# Designing a minibinder against a DUF1488 protein

The target was the DUF1488 domain-containing protein of Pararobbsia alpina.

Target sequence: MNIKLSTEPTLSGDGQFLEFVTEVNGREVRCALAREALETWFWVPPDAALSRLTRAYLDGSKRIAVVLERRIVKQAAEPVVLRAEHFSG

Starting binder: MSEEEREKEADLRALARYIRRYYETGGRGPQYSPENYREAVEYFRSRYGDEVLEFVAEAEAEARAELA

A model of the two together, with the target as the first chain:
Amino acid sequence: MNIKLSTEPTLSGDGQFLEFVTEVNGREVRCALAREALETWFWVPPDAALSRLTRAYLDGSKRIAVVLERRIVKQAAEPVVLRAEHFSG
Amino acid sequence: MSEEEREKEADLRALARYIRRYYETGGRGPQYSPENYREAVEYFRSRYGDEVLEFVAEAEAEARAELA
């Protein structure tokens, strides 16, 4: 599966998700990465601004892509949601 | 204080809390494995330089003392 993560994620209206788009085998898929996953697995401090969340997302993109690949197989509906529990293996 | 300085202080505070939790859990659990601990330290060292290693040593000493 060939996954390409967007470089310009946005923050959800409630601030609890980093929203982004991925291209999976030529198809666009809307995704959401929980702030808590970034805090738990990517050492983001609480209440971090979009710029810091974006840095963690970009720095962790390989790991995020691996987890996303697994989630896309299991979740039919968009957005495909990544939570902290999905990173534990 | 600049935004960059605030971000660094927040990051180092988060790292200190992570180190404390690592010692409290005995290096057990998925996010507190020795491997993930090394990755955390290297992530911040690559961002903020080798001064992070001194910060880590100090935080580790503090964590051990609190659990003694």

All structures and outcomes were computed, with effects drawn from comparing predicted complexes rather than from measurement.

## The binder's loop and flanking helices

The first variant was Q31S/R47K. Binder loop residue Q31 lay against target W41, and R47, in helix 2, against the like-charged target R55. The binder ended up with far worse predicted binding. No reliable pose emerged, leaving the cause open.

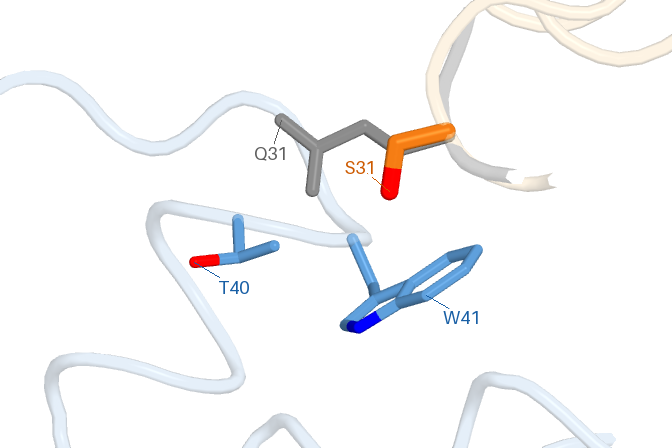
Q31S overlaid on the parent's pose near target T40 and W41, with the old side chain gray, the new one orange and target residues blue. These views use one predicted model apiece and draw its polar contacts as dashes; the text goes by what most predictions agree on, which may be fewer bonds.

In helix 1, D11 formed salt bridges with target R52 and R55, and A14 touched target P45; Y48, in helix 2, grazed target R55. With D11N/A14I/Y48L engineered in, the target was predicted to find a much looser partner. The model could not place it confidently. Removing the charge facing those arginines was a plausible cost.

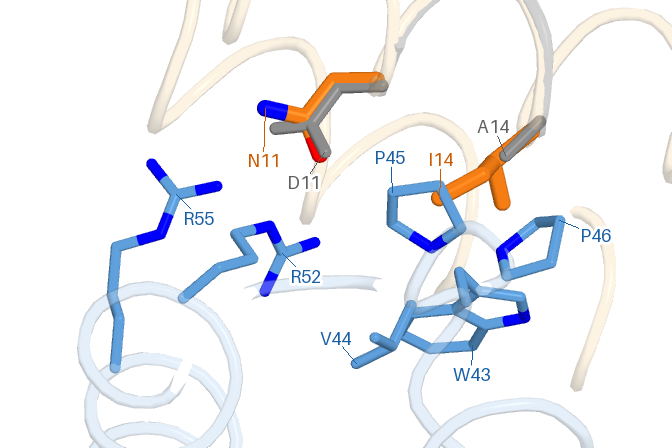
A14I and D11N overlaid on the parent's pose near target W43, P45, R52 and R55.

Q31P/N36M changed the glutamine against target W41 and a helix 2 asparagine that only brushed target W43 and R63. Relative to the parent, it raised predicted affinity. P31 met target T40 and W41, and M36 reached both target tryptophans, although binder P30 lost target S88. Nonpolar side chains probably covered the indole rings better than amides had. This became the parent.

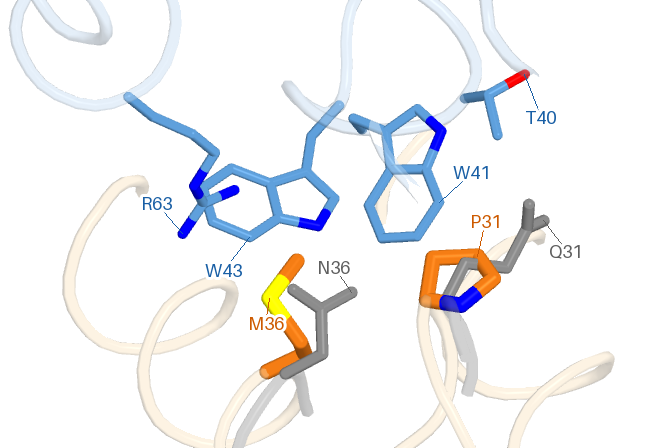
N36M and Q31P beside target T40, W41, W43 and R63.

## Around target W43 and P45

A14M/Y18L/Y48L replaced the alanine on target P45, a helix 1 tyrosine on target W43 and the tyrosine skimming target R55. Modelled binding ended up much worse. M14 gained target W43 and L18 kept it, but L48 made no lasting contact. Binder D11 lost its bridge to target R55 and binder P30 left target W41, suggesting that the binder had shifted.

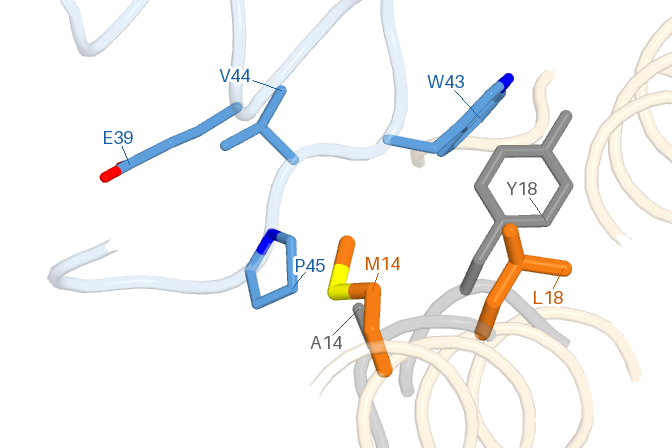
A14M and Y18L near target W43, V44 and P45.

Binder Y18, E39 and A40 all touched target W43, and E39 also paired with target R63. Given Y18F/E39L/A40Y, the target was expected to find a far looser partner. L39 and Y40 still met the tryptophan, but F18 did not, and the salt bridge was gone. A large ring at position 40 may have crowded the site.

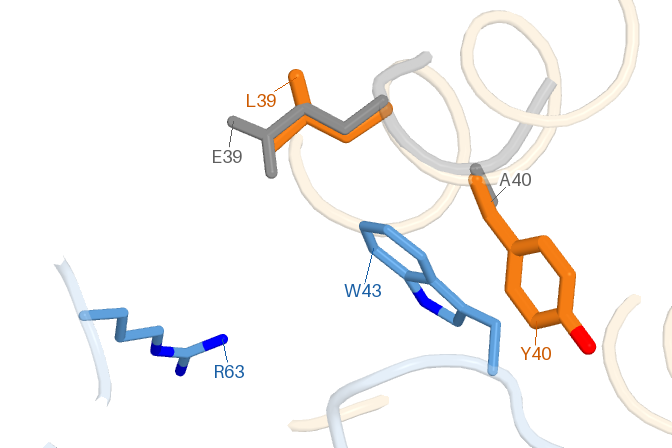
E39L and A40Y beside target W43 and R63.

E39F/A40I/Y43F altered the same helix 2 pair, plus binder Y43, which lay on target W43 and hydrogen-bonded to target D59. It sharply lowered predicted affinity, leaving no dependable pose. Phenylalanines could supply neither the salt bridge nor the hydrogen bond, which may have contributed.

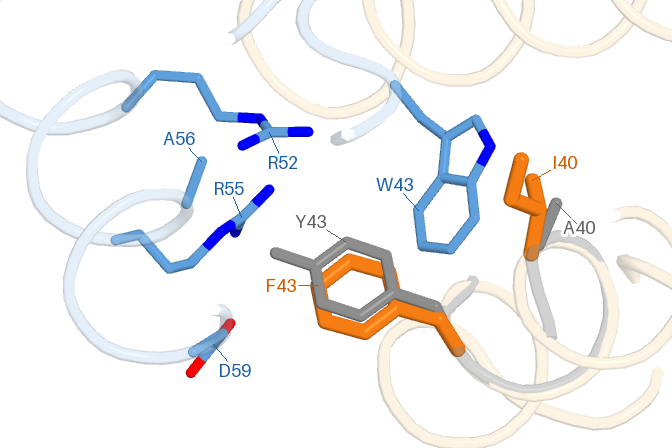
Y43F and A40I overlaid on the parent's pose near target W43, R55 and D59.

Before A10M/F44L/Y48F, binder A10 rested on target P45, F44 on target W43, and Y48 just reached target R55. The binder came out far worse in computed binding. M10 kept the proline contact, but L44 and F48 had no steady partners, and binder D11 lost target R55. Leucine was perhaps too short to replace the ring at 44.

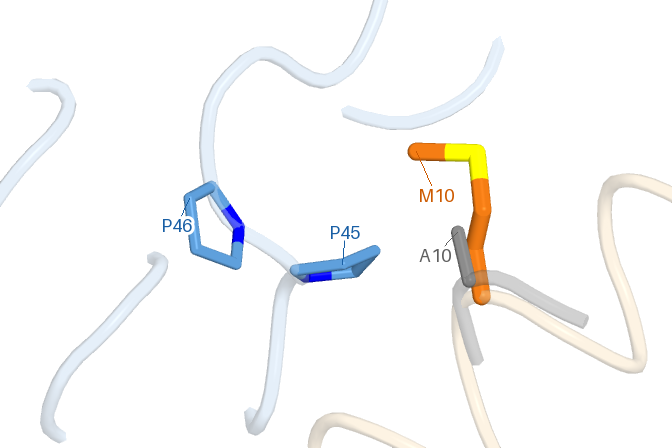
A10M beside target P45 and P46.

R17W/Y43E changed a helix 1 arginine with no persistent contact and the tyrosine spanning target W43 and D59. The prediction gave the target a much looser partner, with no trustworthy pose. Glutamate would have removed aromatic packing and put negative charge near target D59, both plausible penalties.

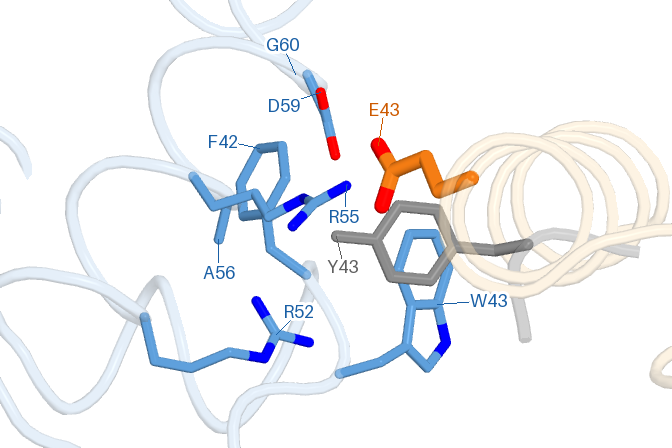
Y43E near target W43, R52, R55 and D59.

A10W/F44L returned to the binder residues on target P45 and W43, respectively. Expected affinity fell far below the parent's, and the pose was uncertain. Both variants carrying F44L had fared badly, but both also enlarged A10, so the effects could not be separated.

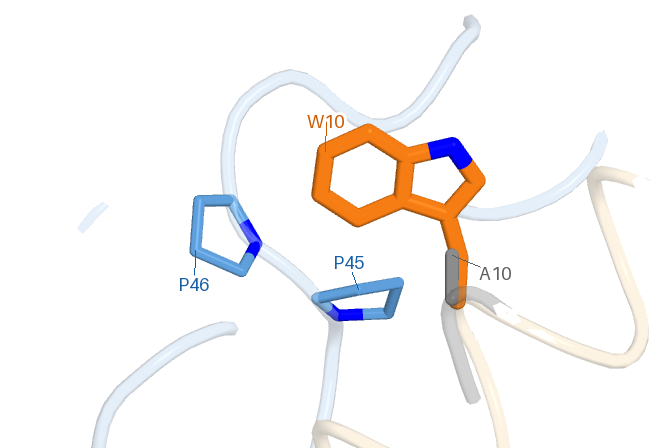
A10W beside target P45 and P46.

Y18H/G29I replaced the helix 1 tyrosine on target W43 and a loop glycine with no regular contact. The binder was predicted to bind about as well as before. H18 kept the tryptophan contact while I29 found no partner, suggesting that a smaller ring could serve at 18. The parent stayed unchanged.

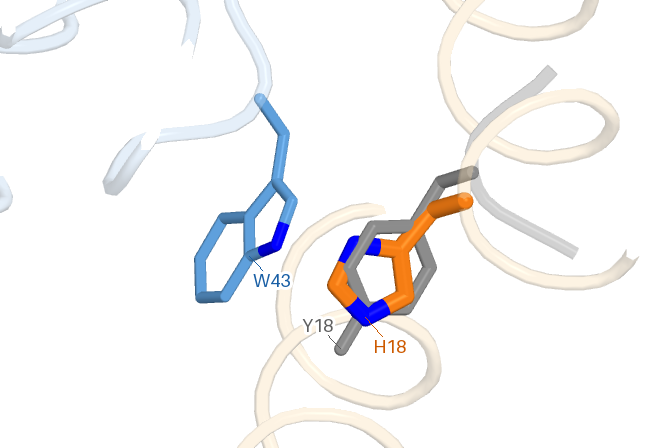
Y18H beside target W43.

A14V/Y18F/A57R changed the helix 1 residues on target P45 and W43, plus a helix 3 alanine lacking stable target contact. The target was predicted to find this a tighter partner. V14 touched both target residues, F18 stayed on the tryptophan, and R57 engaged nothing. Valine may have filled a small gap, though no change was isolated. All three were carried forward.

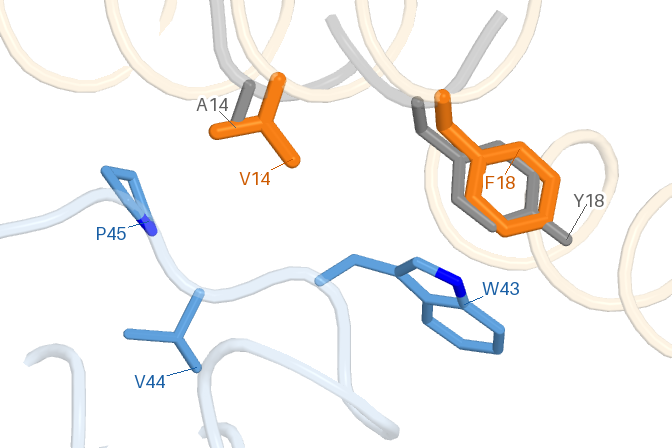
A14V and Y18F beside target W43, V44 and P45.

## The periphery and the target's arginines

In R17E/G29T/A61R, binder R17 had grazed target P46, while G29 and helix 3 residue A61 had no steady contacts. The variant raised computed affinity over the parent and replaced it. None of the new residues held onto the target, so contacts did not explain the gain.

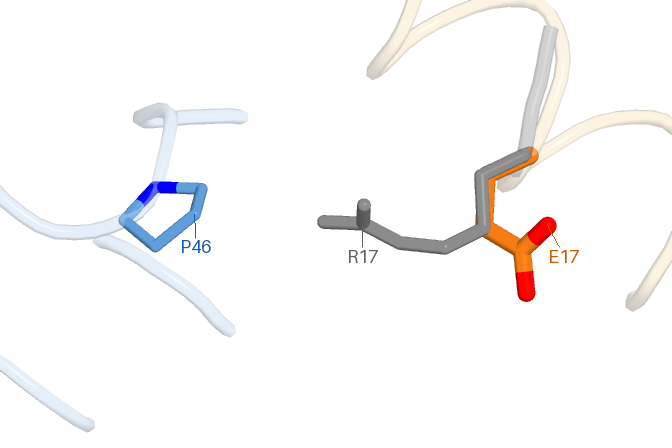
R17E near target P46.

F18L/E39K/R47K changed the phenylalanine on target W43, the glutamate touching target W43 and R63, and the arginine against target R55. Predicted binding ended up far worse. L18 and K39 still touched the tryptophan, but the bridge to target R63 disappeared, as did binder Y43's hydrogen bond. K47 sat near target R52 and R55, so repulsion probably contributed.

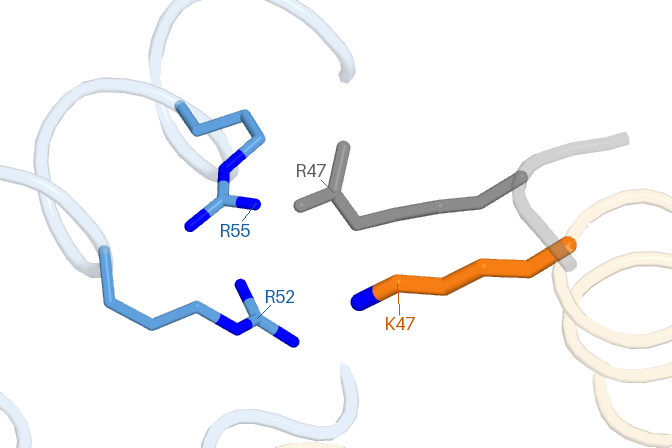
R47K beside target R52 and R55.

Binder E7 lay on target R52 and paired with target R55, D11 bridged both, and R47 leaned on the latter. With E7Q/D11E/R47Q, the target was expected to find a looser partner. E11 kept both bridges and reached target P45, which binder A10 lost, while the glutamines made only glancing contacts. Losing E7's bridge and some packing may have outweighed any relief from repulsion.

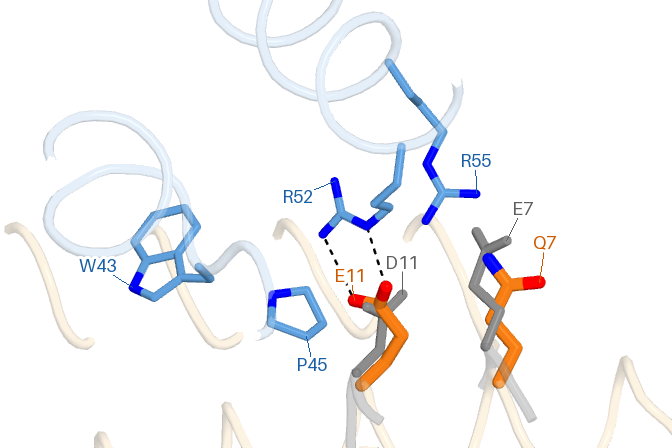
D11E and E7Q near target P45, R52 and R55.

## Helix 2, the loop and their target partners

M36N/A40Y/R47Y replaced the methionine now spanning target W41, W43 and R63, the alanine on target W43 and the arginine on target R55. It greatly lowered modelled affinity. Y40 touched the tryptophan and Y47 hydrogen-bonded to target D59, but N36 made only faint contacts. Binder V14 lost target W43, and binder E39 its salt bridge. Thinner packing at 36 and crowding at 40 were plausible causes.

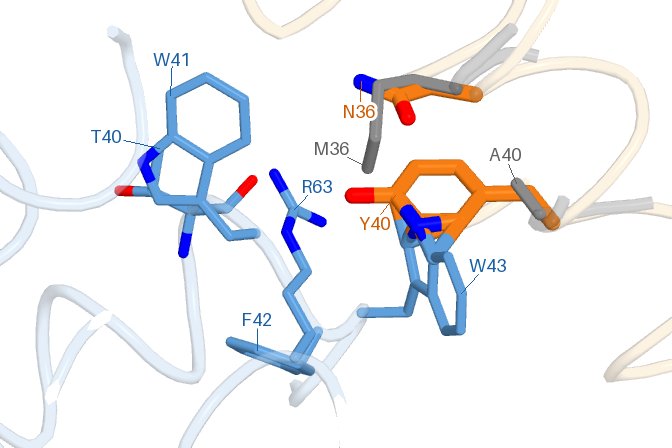
M36N and A40Y near target W41, W43 and R63.

F18L/Y43W changed two binder rings on target W43, the second also bonded to target D59. The binder ended up much weaker in the prediction. Its new tryptophan kept those contacts and added target R52 and R55, but L18 disengaged, binder P30 left target W41, and binder E39 lost its bridge. The larger ring may have displaced the binder, though every variant with leucine at 18 had fared badly.

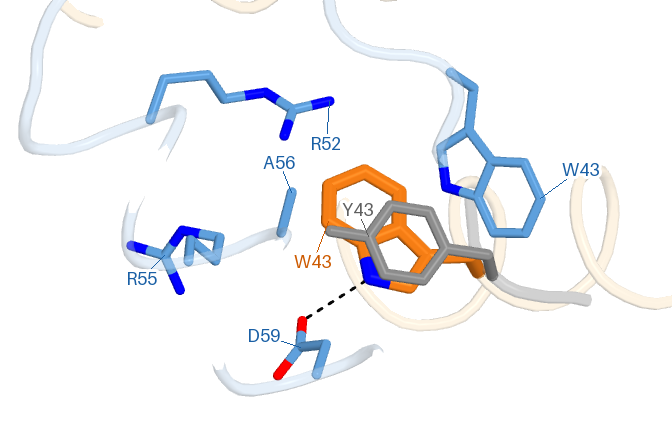
Y43W beside target W43, R52, R55, A56 and D59.

P31I/M36L/F44D altered the proline on target T40 and W41, the methionine across the target's tryptophans and R63, and the phenylalanine on target W43. The target was predicted to find a far looser partner, and no convincing pose formed. Burying aspartate against an indole was a likely cost.

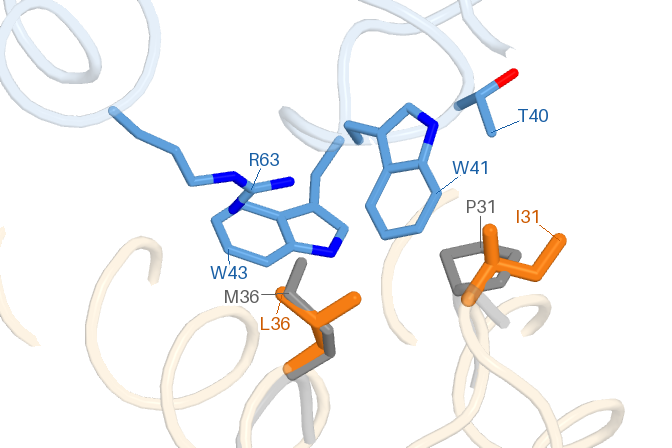
P31I and M36L overlaid on the parent's pose near target T40, W41, W43 and R63.

E7L/P31W changed the glutamate on target R52 and R55 and the proline on target T40 and W41. It dropped expected affinity far below the parent's. W31 kept the proline's partners and binder R47 paired with target D59, but L7 merely grazed target R52. The missing salt bridge, or the loss of proline's rigidity, may have been responsible.

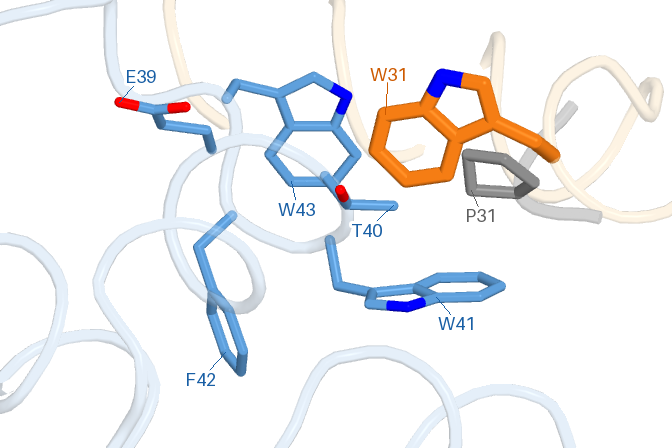
P31W near target T40, W41 and W43.

## What the target wants

The best design combined Q31P/N36M, A14V/Y18F/A57R and R17E/G29T/A61R. It had a confidently modelled interface and far better predicted binding than the start.

Final binder: MSEEEREKEADLRVLAEFIRRYYETGGRTPPYSPEMYREAVEYFRSRYGDEVLEFVREAEREARAELA

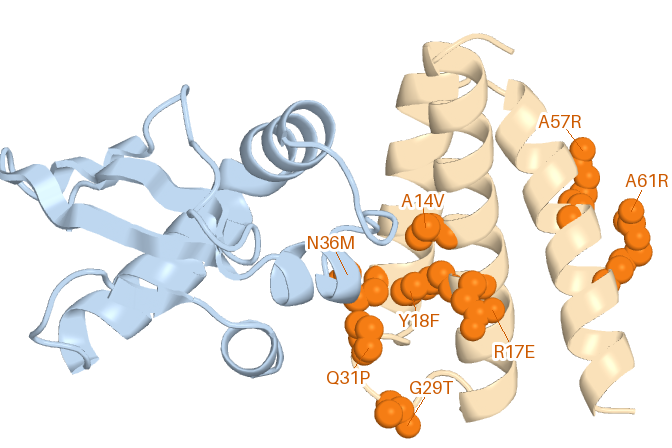
The final complex, with the target pale blue, the binder pale orange and side chains that differ from the start as orange spheres.

The predictions favored a close nonpolar surround for target W43: compact valine at binder position 14, alanine at 40, rings at 18 and 44, and tyrosine at 43, which also hydrogen-bonded to target D59. They favored prolines at 30 and 31 against target W41, methionine at 36 reaching both tryptophans, and alanine at 10 on target P45. Acidic residues at binder positions 7 and 11 suited target R52 and R55, as glutamate at 39 suited target R63. Arginine at 47 survived despite its like-charged neighbor.

The predictions disfavored variants that removed those acids, enlarged binder positions 10 or 40, put leucine at 18, or replaced binder Y43 or F44. Since changes always came in groups, these preferences remained inferences about individual positions.